The starting design was an 82-residue minibinder modelled against a pentapeptide repeat-containing protein from Bacillales. All structures were predicted, and the binding outcomes were computed from them rather than measured.

Target sequence: MKKKHQAYITACIFDGMNLNHQDFSSSLLSSSTFISINLEGADYCKSNVSYVDFTNANVKAARLADSECIETVFVKADLSDANLVAGLFDETDFRNAILCNADVRLATFERVLLEGAKLTGFEG

Starting binder sequence: QKLRMLHPGGDPIIQLFHKKLLAAIIQENDPKKSKEEIEEIVKQAEEHLKQPGAEVEVDIDQESFRKALEKAVEEVDEILDQ

Structure prediction before any mutation:
């Protein structure tokens, strides 16, 4: 476990900000909120975003490969074209999220909420 | 754009990072401010955050946030390696 490059961005409210293409890779982001934020193209690879609120966030084309999303909230978030490869989604809330063309190869989905989610191209 | 920061909770590493990130943001917003002045501002902000519902709000652009974040990571890594 390498802690030298890990950011510990907790208890921060980024709501409404524009942080597109921001590098959050290998970060711990618990208890922060990103409500209605622009995160298009942001990098969360190998990050822990457990217990984070991304309600209404623009997460288009973001990279979440190898990420940990335990009890993460993506309600109404736009994850179109996002890279979710090998991510862990346990008790993750995707209600009314847009997951069109998201790449979910090797991802683990356990106890997820998908009511109202849009999944066109999700399998491909 | 405005970043709001809350009390970080009890984990010492998280508290250290929160302190270093806030300091780095303040430095990005005022490059001429001395390290001692910034440390006093952070100390007062942390004391304020102990009150219920308290927030510290900082104005920062995306490029400056990226730099502040990288600086905080470096400083915490150096401290943890000692």
């Amino acid at each position: 476990m390498k802690k030298k490059h890990q950011a510990y961005i907790t208890a921060c409210i980024f709501d409404g900000m524009n942080l597109n293409h921001q590098d959050f890779s290998s970060s711990l982001l618990s208890s922060s909120t990103f409500i209605s934020i622009n995160l298009e193209g942001a990098d969360y690879c190998k990050s822990n975003v457990s217990y984070v609120d991304f309600t209404n966030a623009n997460v288009k084309a973001a990279r979440l490969a190898d990420s940990e999303c335990i009890e993460t909230v993506f309600v109404k978030a736009d994850l179109s074209d996002a890279n979710l490869v090998a991510g862990l989604f346990d008790e993750t809330d995707f209600r009314n999220a847009i997951l069109c063309n998201a790449d979910v190869r090797l991802a683990t989905f356990e106890r997820v909420l998908l009511e109202g989610a849009k999944l066109t191209g999700f399998e491909g | 754009q405005k970043l709001r920061m809350l009390h970080p909770g009890g984990d010492p590493i998280i508290q250290l990072f929160h302190k270093k990130l806030l300091a780095a943001i303040i430095q990005e917003n005022d490059p001429k401010k001395s390290k001692e002045e910034i440390e006093e501002i952070v100390k007062q902000a942390e004391e304020h955050l102990k009150q219920p519902g308290a927030e510290v709000e900082v104005d920062i652009d995306q490029e400056s946030f990226r730099k502040a974040l990288e600086k905080a990571v470096e400083e915490v890594d150096e401290i943890l390696d000692q």

The binder lay along loops near the target's N-terminus. Its first strand and the following loop formed backbone hydrogen bonds, from Arg4 to target Ile13 and from Leu6 to target Ala11. Helix 1 rested on target Ala7, Tyr8 and Thr10, while helix 3 set Phe65 and Leu69 against a largely hydrophobic patch of target Ile9, Phe14, Leu19 and Phe24. Each design below mutated the binder and was compared with the reference, the best design up to that point, initially this one.

Evaluating L6R, G10P and I13V together suggested poorer binding. Leu6 had lain against target Ala11 and Ile13, and the binder's Ile13 against target Tyr8, while Gly10 had no stable contact. The variant could not be placed reliably on the target, so the responsible mutation was not identified.

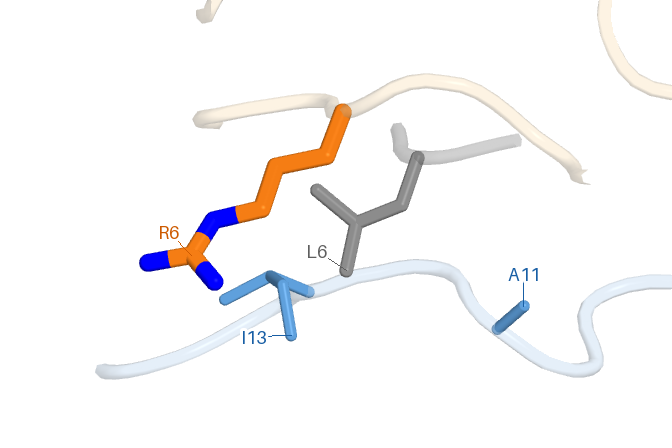
L6R beside target Ala11 and Ile13, with the old side chain gray, the new one orange and target residues blue, as in all close-ups. Throughout, dashed lines are the polar contacts of just the one model drawn; the discussion ignores those that don't recur across predictions.

With H48Y and R66D in place, predicted binding was far weaker than for the reference. His48 in helix 2 had no lasting target contact, and Arg66 in helix 3 only grazed target Gln22. The model gave no dependable arrangement, and these sparse contacts did not explain the loss.

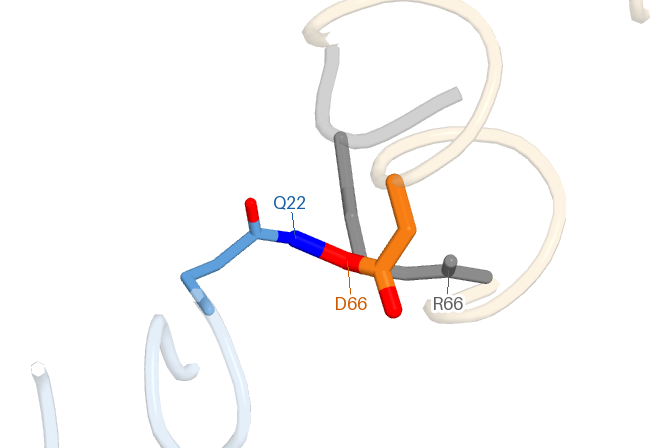
R66D with target Gln22.

When Q62A and D81S were introduced, the reference remained much the better predicted binder. Gln62 in helix 3 had touched target Leu19 and hydrogen-bonded to the backbone of target Asn20, whereas Asp81 had no regular partner. Alanine cannot make that side-chain bond, a possible reason why no convincing complex emerged.

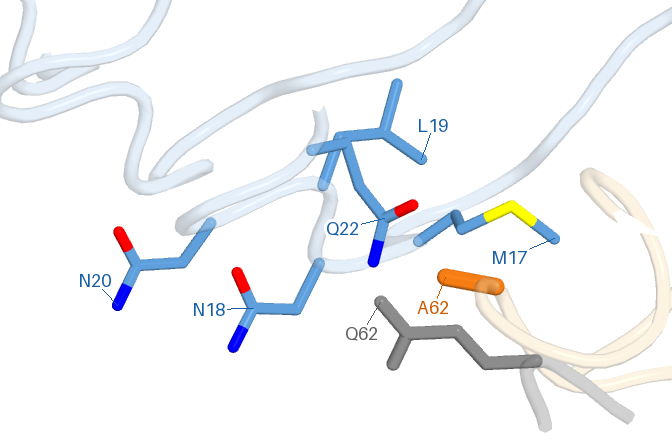
Q62A with target Met17, Asn18, Leu19, Asn20 and Gln22.

Q1E with I14M probably impaired binding, according to the model. Gln1 had met target Met17 and bonded to the backbone of target Asn18, and Ile14 in helix 1 had covered target Tyr8 and Thr10. The binding position became uncertain, and the effects of the added charge and the more flexible side chain could not be separated.

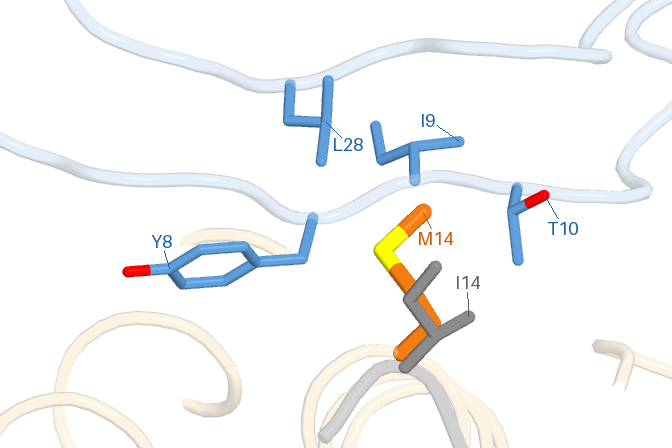
I14M with target Tyr8, Ile9, Thr10 and Leu28.

Evaluating I14Y, E46M and E70N suggested far better binding. Tyr14 kept the contacts with target Tyr8 and Thr10 and added target Ile9. Asn70 in helix 3 hydrogen-bonded to target His5, where glutamate had found no partner, and position 46 in helix 2 stayed off the interface. Binder Val76 and Leu80 also reached target Tyr8, though some hydrophobic contacts were lost elsewhere. The broad aromatic ring and new hydrogen bond were plausible contributors, but neither was isolated. This design became the reference.

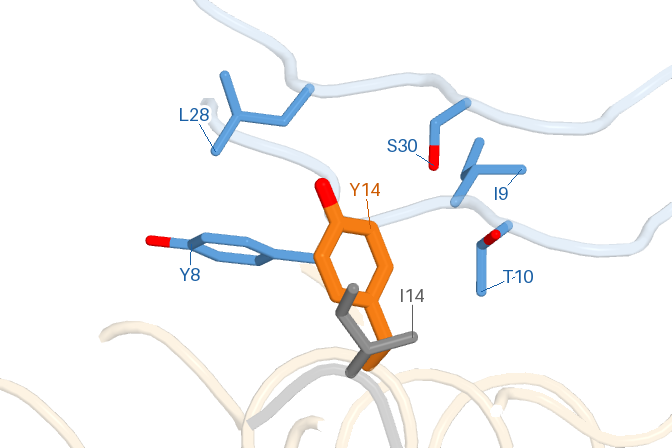
I14Y with target Tyr8, Ile9, Thr10, Leu28 and Ser30.

With R4G, M5Y and I13L, predicted binding fell far below that of the reference. Arg4 had paired with target Ile13, Met5 had rested on target Cys12, and the binder's Ile13 on target Tyr8. No trustworthy complex was obtained. Glycine can still form backbone hydrogen bonds, but its flexibility may have loosened the strand, and either accompanying mutation could have contributed.

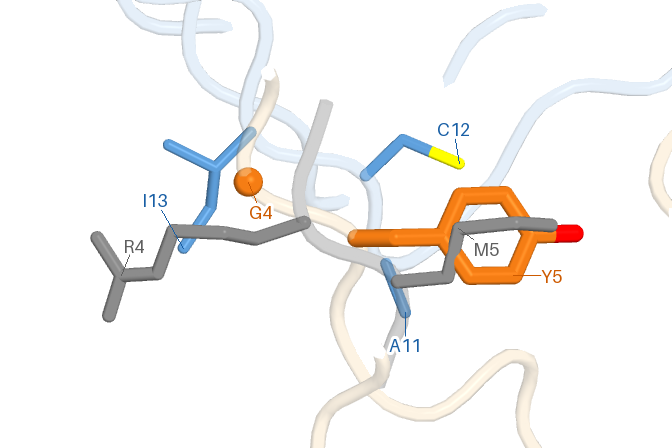
R4G and M5Y, overlaid on the earlier design's pose, with target Ala11, Cys12 and Ile13.

Once H7A was made, the reference was outperformed in predicted binding. This loop position only brushed target Ala11, whether as histidine or alanine, so the contacts did not account for the gain. The smaller residue may have suited the loop's conformation. H7A was carried into the new reference.

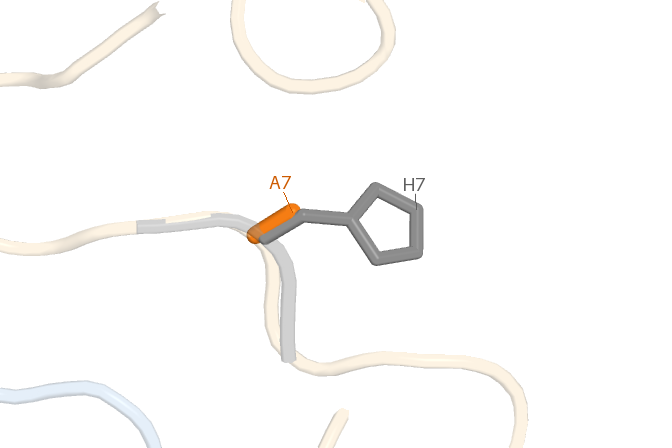
H7A, with no target residue near enough to be drawn.

M5F with L6R was predicted to impair binding. Phe5 extended the contact with target Cys12 to target Phe14, and Arg6 preserved leucine's contacts, including the backbone bond to target Ala11. In helix 3, Gln62 shifted its hydrogen bond from the backbone of target Asn20 to that of target Asn18, while Arg66 bonded to target Asn20. The added contacts evidently did not make a better interface.

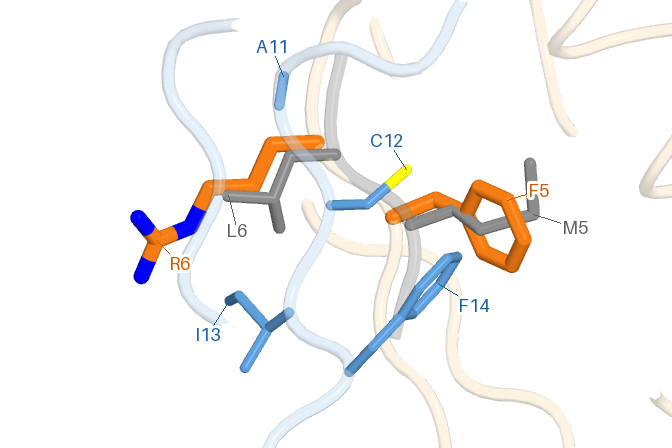
L6R and M5F with target Ala11, Cys12, Ile13 and Phe14.

Modelling L6R with R66D suggested much poorer binding. Arg6 again kept leucine's contacts, and Asp66 gained a hydrogen bond to target Gln22, so the local interactions gave no clear cause. Both designs containing R66D fared very badly, which cast suspicion on the charge reversal, although it was never tested alone.

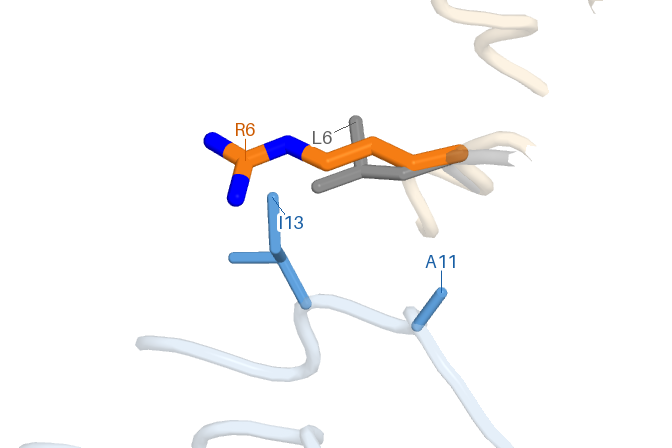
L6R with target Ala11 and Ile13.

With L6R and E55I in place, computed binding was stronger than for the reference. Arg6 held target Ala11 and Ile13 as before and now also hydrogen-bonded to the backbone of target Ser31, an interaction unavailable to leucine's side chain. Loop position 55 remained out of contact. Tyr14 exchanged target Ile9 for Leu28, and binder Leu69 regained target Ile9. Because L6R had also appeared in poorer designs, the gain could be assigned only to the pair. Both mutations entered the reference.

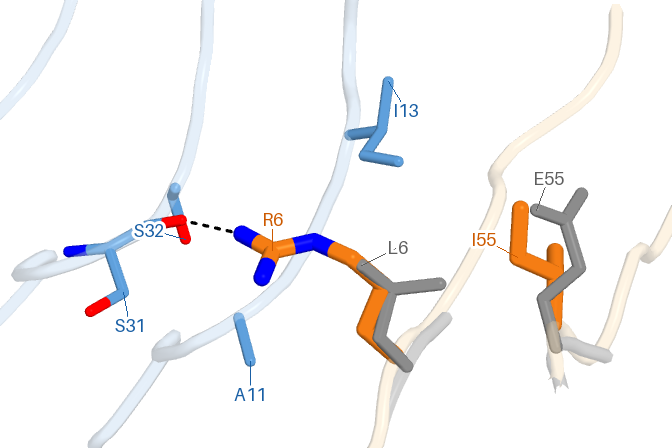
L6R and E55I with target Ala11, Ile13, Ser31 and Ser32.

When L69G was introduced, the reference was by far the better predicted binder. Leu69 had packed against target Ile9 and Phe24, and glycine reached neither. Binder Phe65 also lost target Leu19, and the salt bridge from binder Asp77 to target Lys3 disappeared. Removing the side chain presumably left a hydrophobic gap, and glycine may also have weakened helix 3.

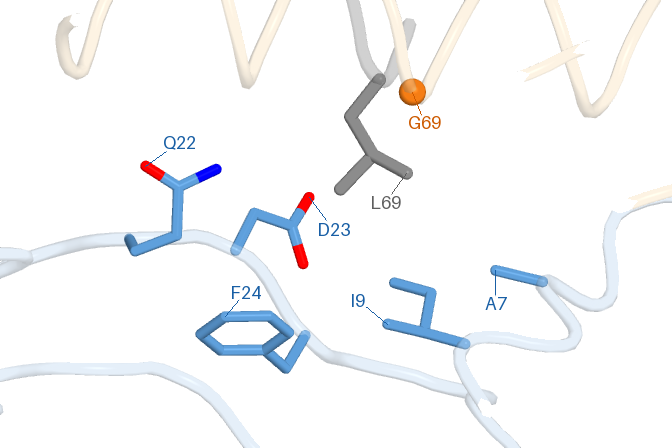
L69G with target Ala7, Ile9, Gln22, Asp23 and Phe24.

D77E probably impaired binding, by the prediction. Asp77, late in helix 3, had lain against target Lys3 and formed a salt bridge with it. Glutamate only skimmed target Lys3 and Lys4, and binder Leu80 lost target Lys3 as well. Since the charge was unchanged, the extra methylene apparently put the carboxylate in a less useful position.

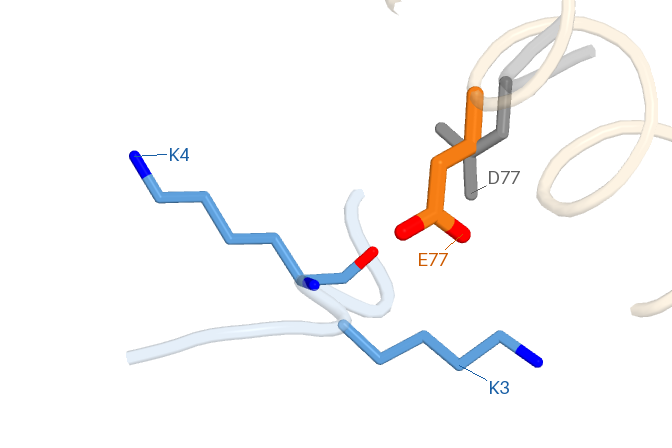
D77E with target Lys3 and Lys4.

Evaluating Y14F, Q62E and V76F suggested far poorer binding. Phe14 retained tyrosine's partners and added target Ile9. Glu62 turned to target Asn18, giving up target Leu19 and the hydrogen bonds to target Asn20, while position 76 moved from target Lys3 to Tyr8. The loss at position 62 was a reasonable suspect, since glutamate lacks glutamine's amide donor, but the three effects were not separable.

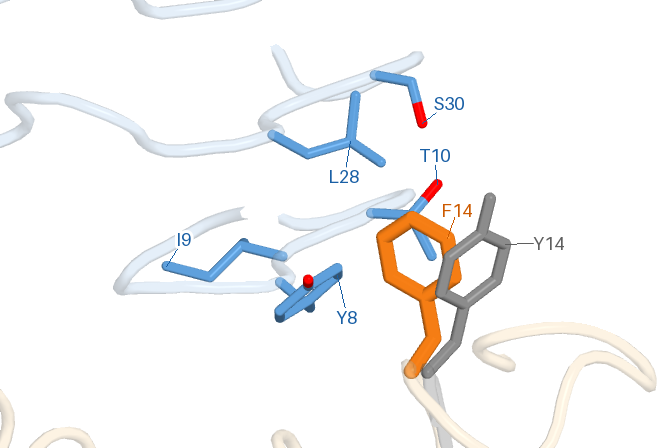
Y14F with target Tyr8, Ile9, Thr10, Leu28 and Ser30.

With Q27V and L69F, expected binding was weaker than for the reference. Position 27 in helix 1 made no persistent contact before or after. Phe69 kept target Ile9 and Phe24 and added target Gln6 and Ala7, but the Asp77 salt bridge to target Lys3 was lost. The larger ring may have shifted the end of helix 3.

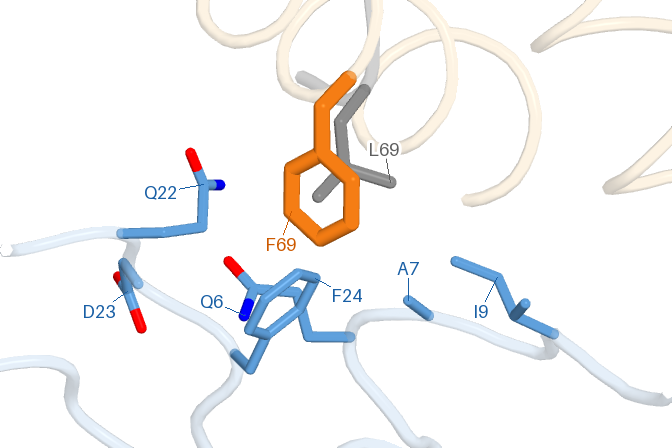
L69F with target Gln6, Ala7, Ile9, Gln22, Asp23 and Phe24.

When M5F, Y14H and Q27K were combined, the reference was roughly matched in predicted binding and was retained. Phe5 rested on target Cys12 as methionine had, His14 kept target Tyr8, Thr10 and Leu28, and Lys27 stayed off the interface. A smaller, polar ring thus seemed acceptable at position 14, at least in this combination.

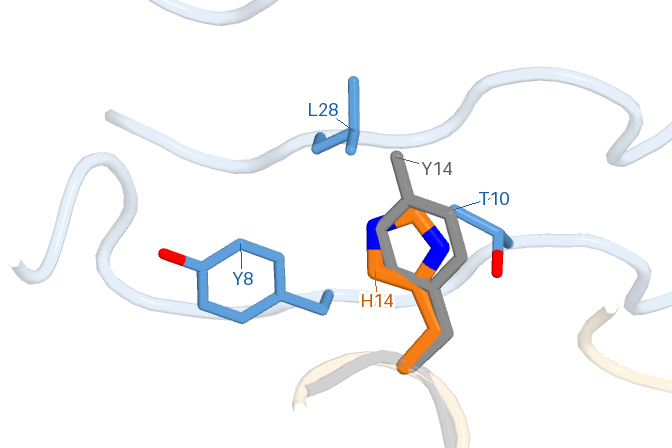
Y14H with target Tyr8, Thr10 and Leu28.

F17Y, F65P and D77G together were predicted to impair binding severely. Tyr17 in helix 1 kept target Ala7 and Tyr8 and added a hydrogen bond to the backbone of target Gln6. Phe65 had covered target Phe14, Leu19, Gln22 and Phe24, whereas proline met only target Met17. Gly77 lost the salt bridge to target Lys3. These losses, with two helix-disfavoring residues in helix 3, likely outweighed the new bond.

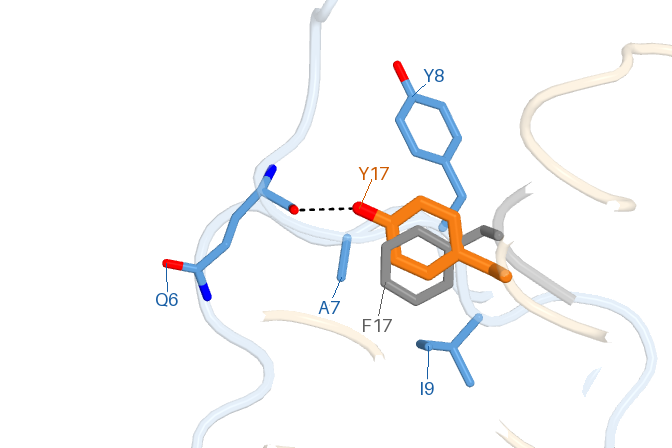
F17Y with target Gln6, Ala7, Tyr8 and Ile9.

Modelling L3K suggested much poorer binding. Leu3 in the first strand had packed against target Phe14, and with lysine the binder had no well-defined position on the target. Placing a charge against this aromatic surface was probably costly, and it may also have disturbed the binder's own packing.

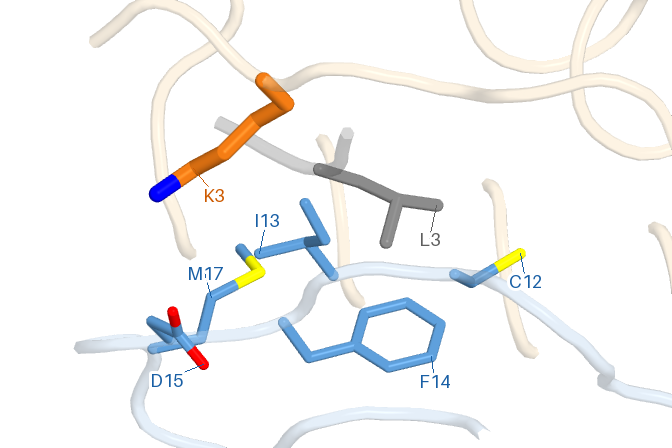
L3K with target Cys12, Ile13, Phe14, Asp15 and Met17.

With H18V in place, predicted binding was far weaker than for the reference. His18 in helix 1 had only lightly touched target Thr10, Ala11 and Cys12, yet the variant yielded no reliable complex. Those contacts hardly explained so large an effect. Valine's branched side chain may have suited the helix poorly.

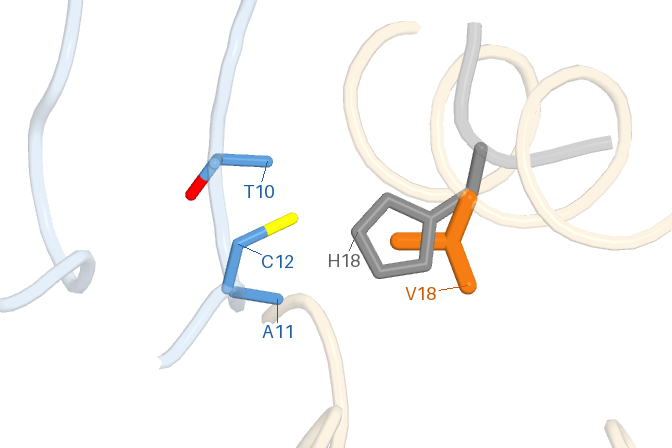
H18V with target Thr10, Ala11 and Cys12.

When R6Q and L69F were introduced, the reference remained the better predicted binder. Gln6 kept target Ala11 and Ile13 but lacked the hydrogen bond to target Ser31. Phe69 added target Ala7, while binder Phe65 lost target Phe24 and the Asp77 salt bridge again disappeared. That repeated loss was consistent with phenylalanine being too bulky here, although L69F was never made alone.

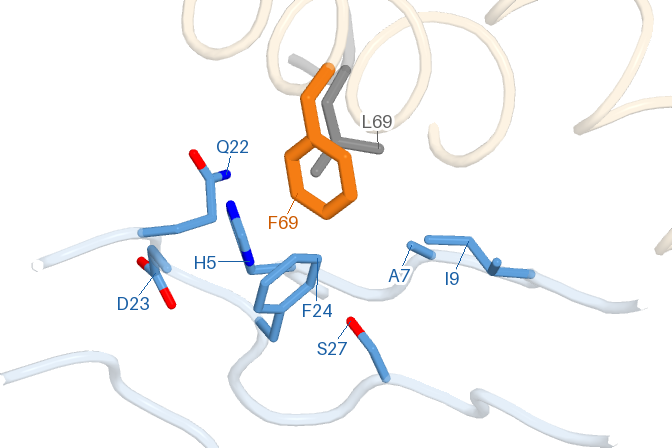
L69F with target His5, Ala7, Ile9, Gln22, Asp23, Phe24 and Ser27.

The best design overall carried L6R, H7A, I14Y, E46M, E55I and E70N. It had a confidently modelled interface and was predicted to bind far better than the starting design.

Final binder sequence: QKLRMRAPGGDPIYQLFHKKLLAAIIQENDPKKSKEEIEEIVKQAMEHLKQPGAIVEVDIDQESFRKALNKAVEEVDEILDQ

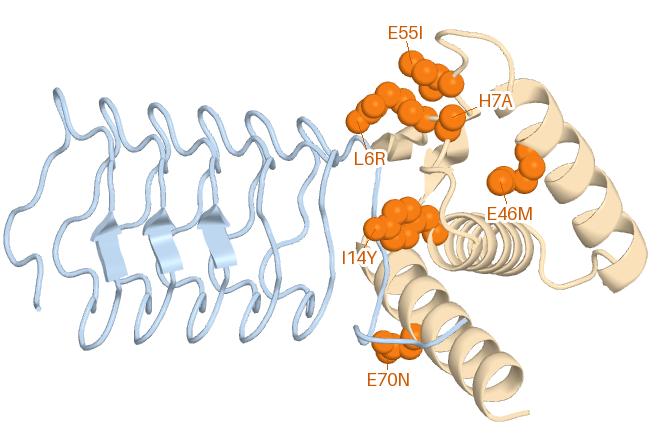
The final complex, with the target pale blue, the binder pale orange and side chains that differ from the start shown as orange spheres.

For this target, the predictions favored a binder that paired its backbone with target Ala11 and Ile13 through positions 6 and 4, and covered the neighboring nonpolar surface with well-fitted side chains. These were leucine at 3 against target Phe14, phenylalanine at 65 over target Phe14, Leu19 and Phe24, and leucine at 69 against target Ile9 and Phe24. Around target Tyr8, the preferred design used Ile13, Phe17 and a ring at 14, where tyrosine served and histidine appeared tolerable. Its polar contacts depended on reach: aspartate at 77 for target Lys3 and, on less direct evidence, glutamine at 62 for target Asn20 and arginine at 6 for target Ser31. Alanine was favored over histidine at 7.

Single mutations argued against lysine at 3, valine at 18, glycine at 69 and glutamate at 77. Combined mutations also cautioned against aspartate at 66, phenylalanine at 69, proline at 65 and replacing Gln62. Extra contacts alone did not ensure better predicted binding, particularly when established ones were displaced.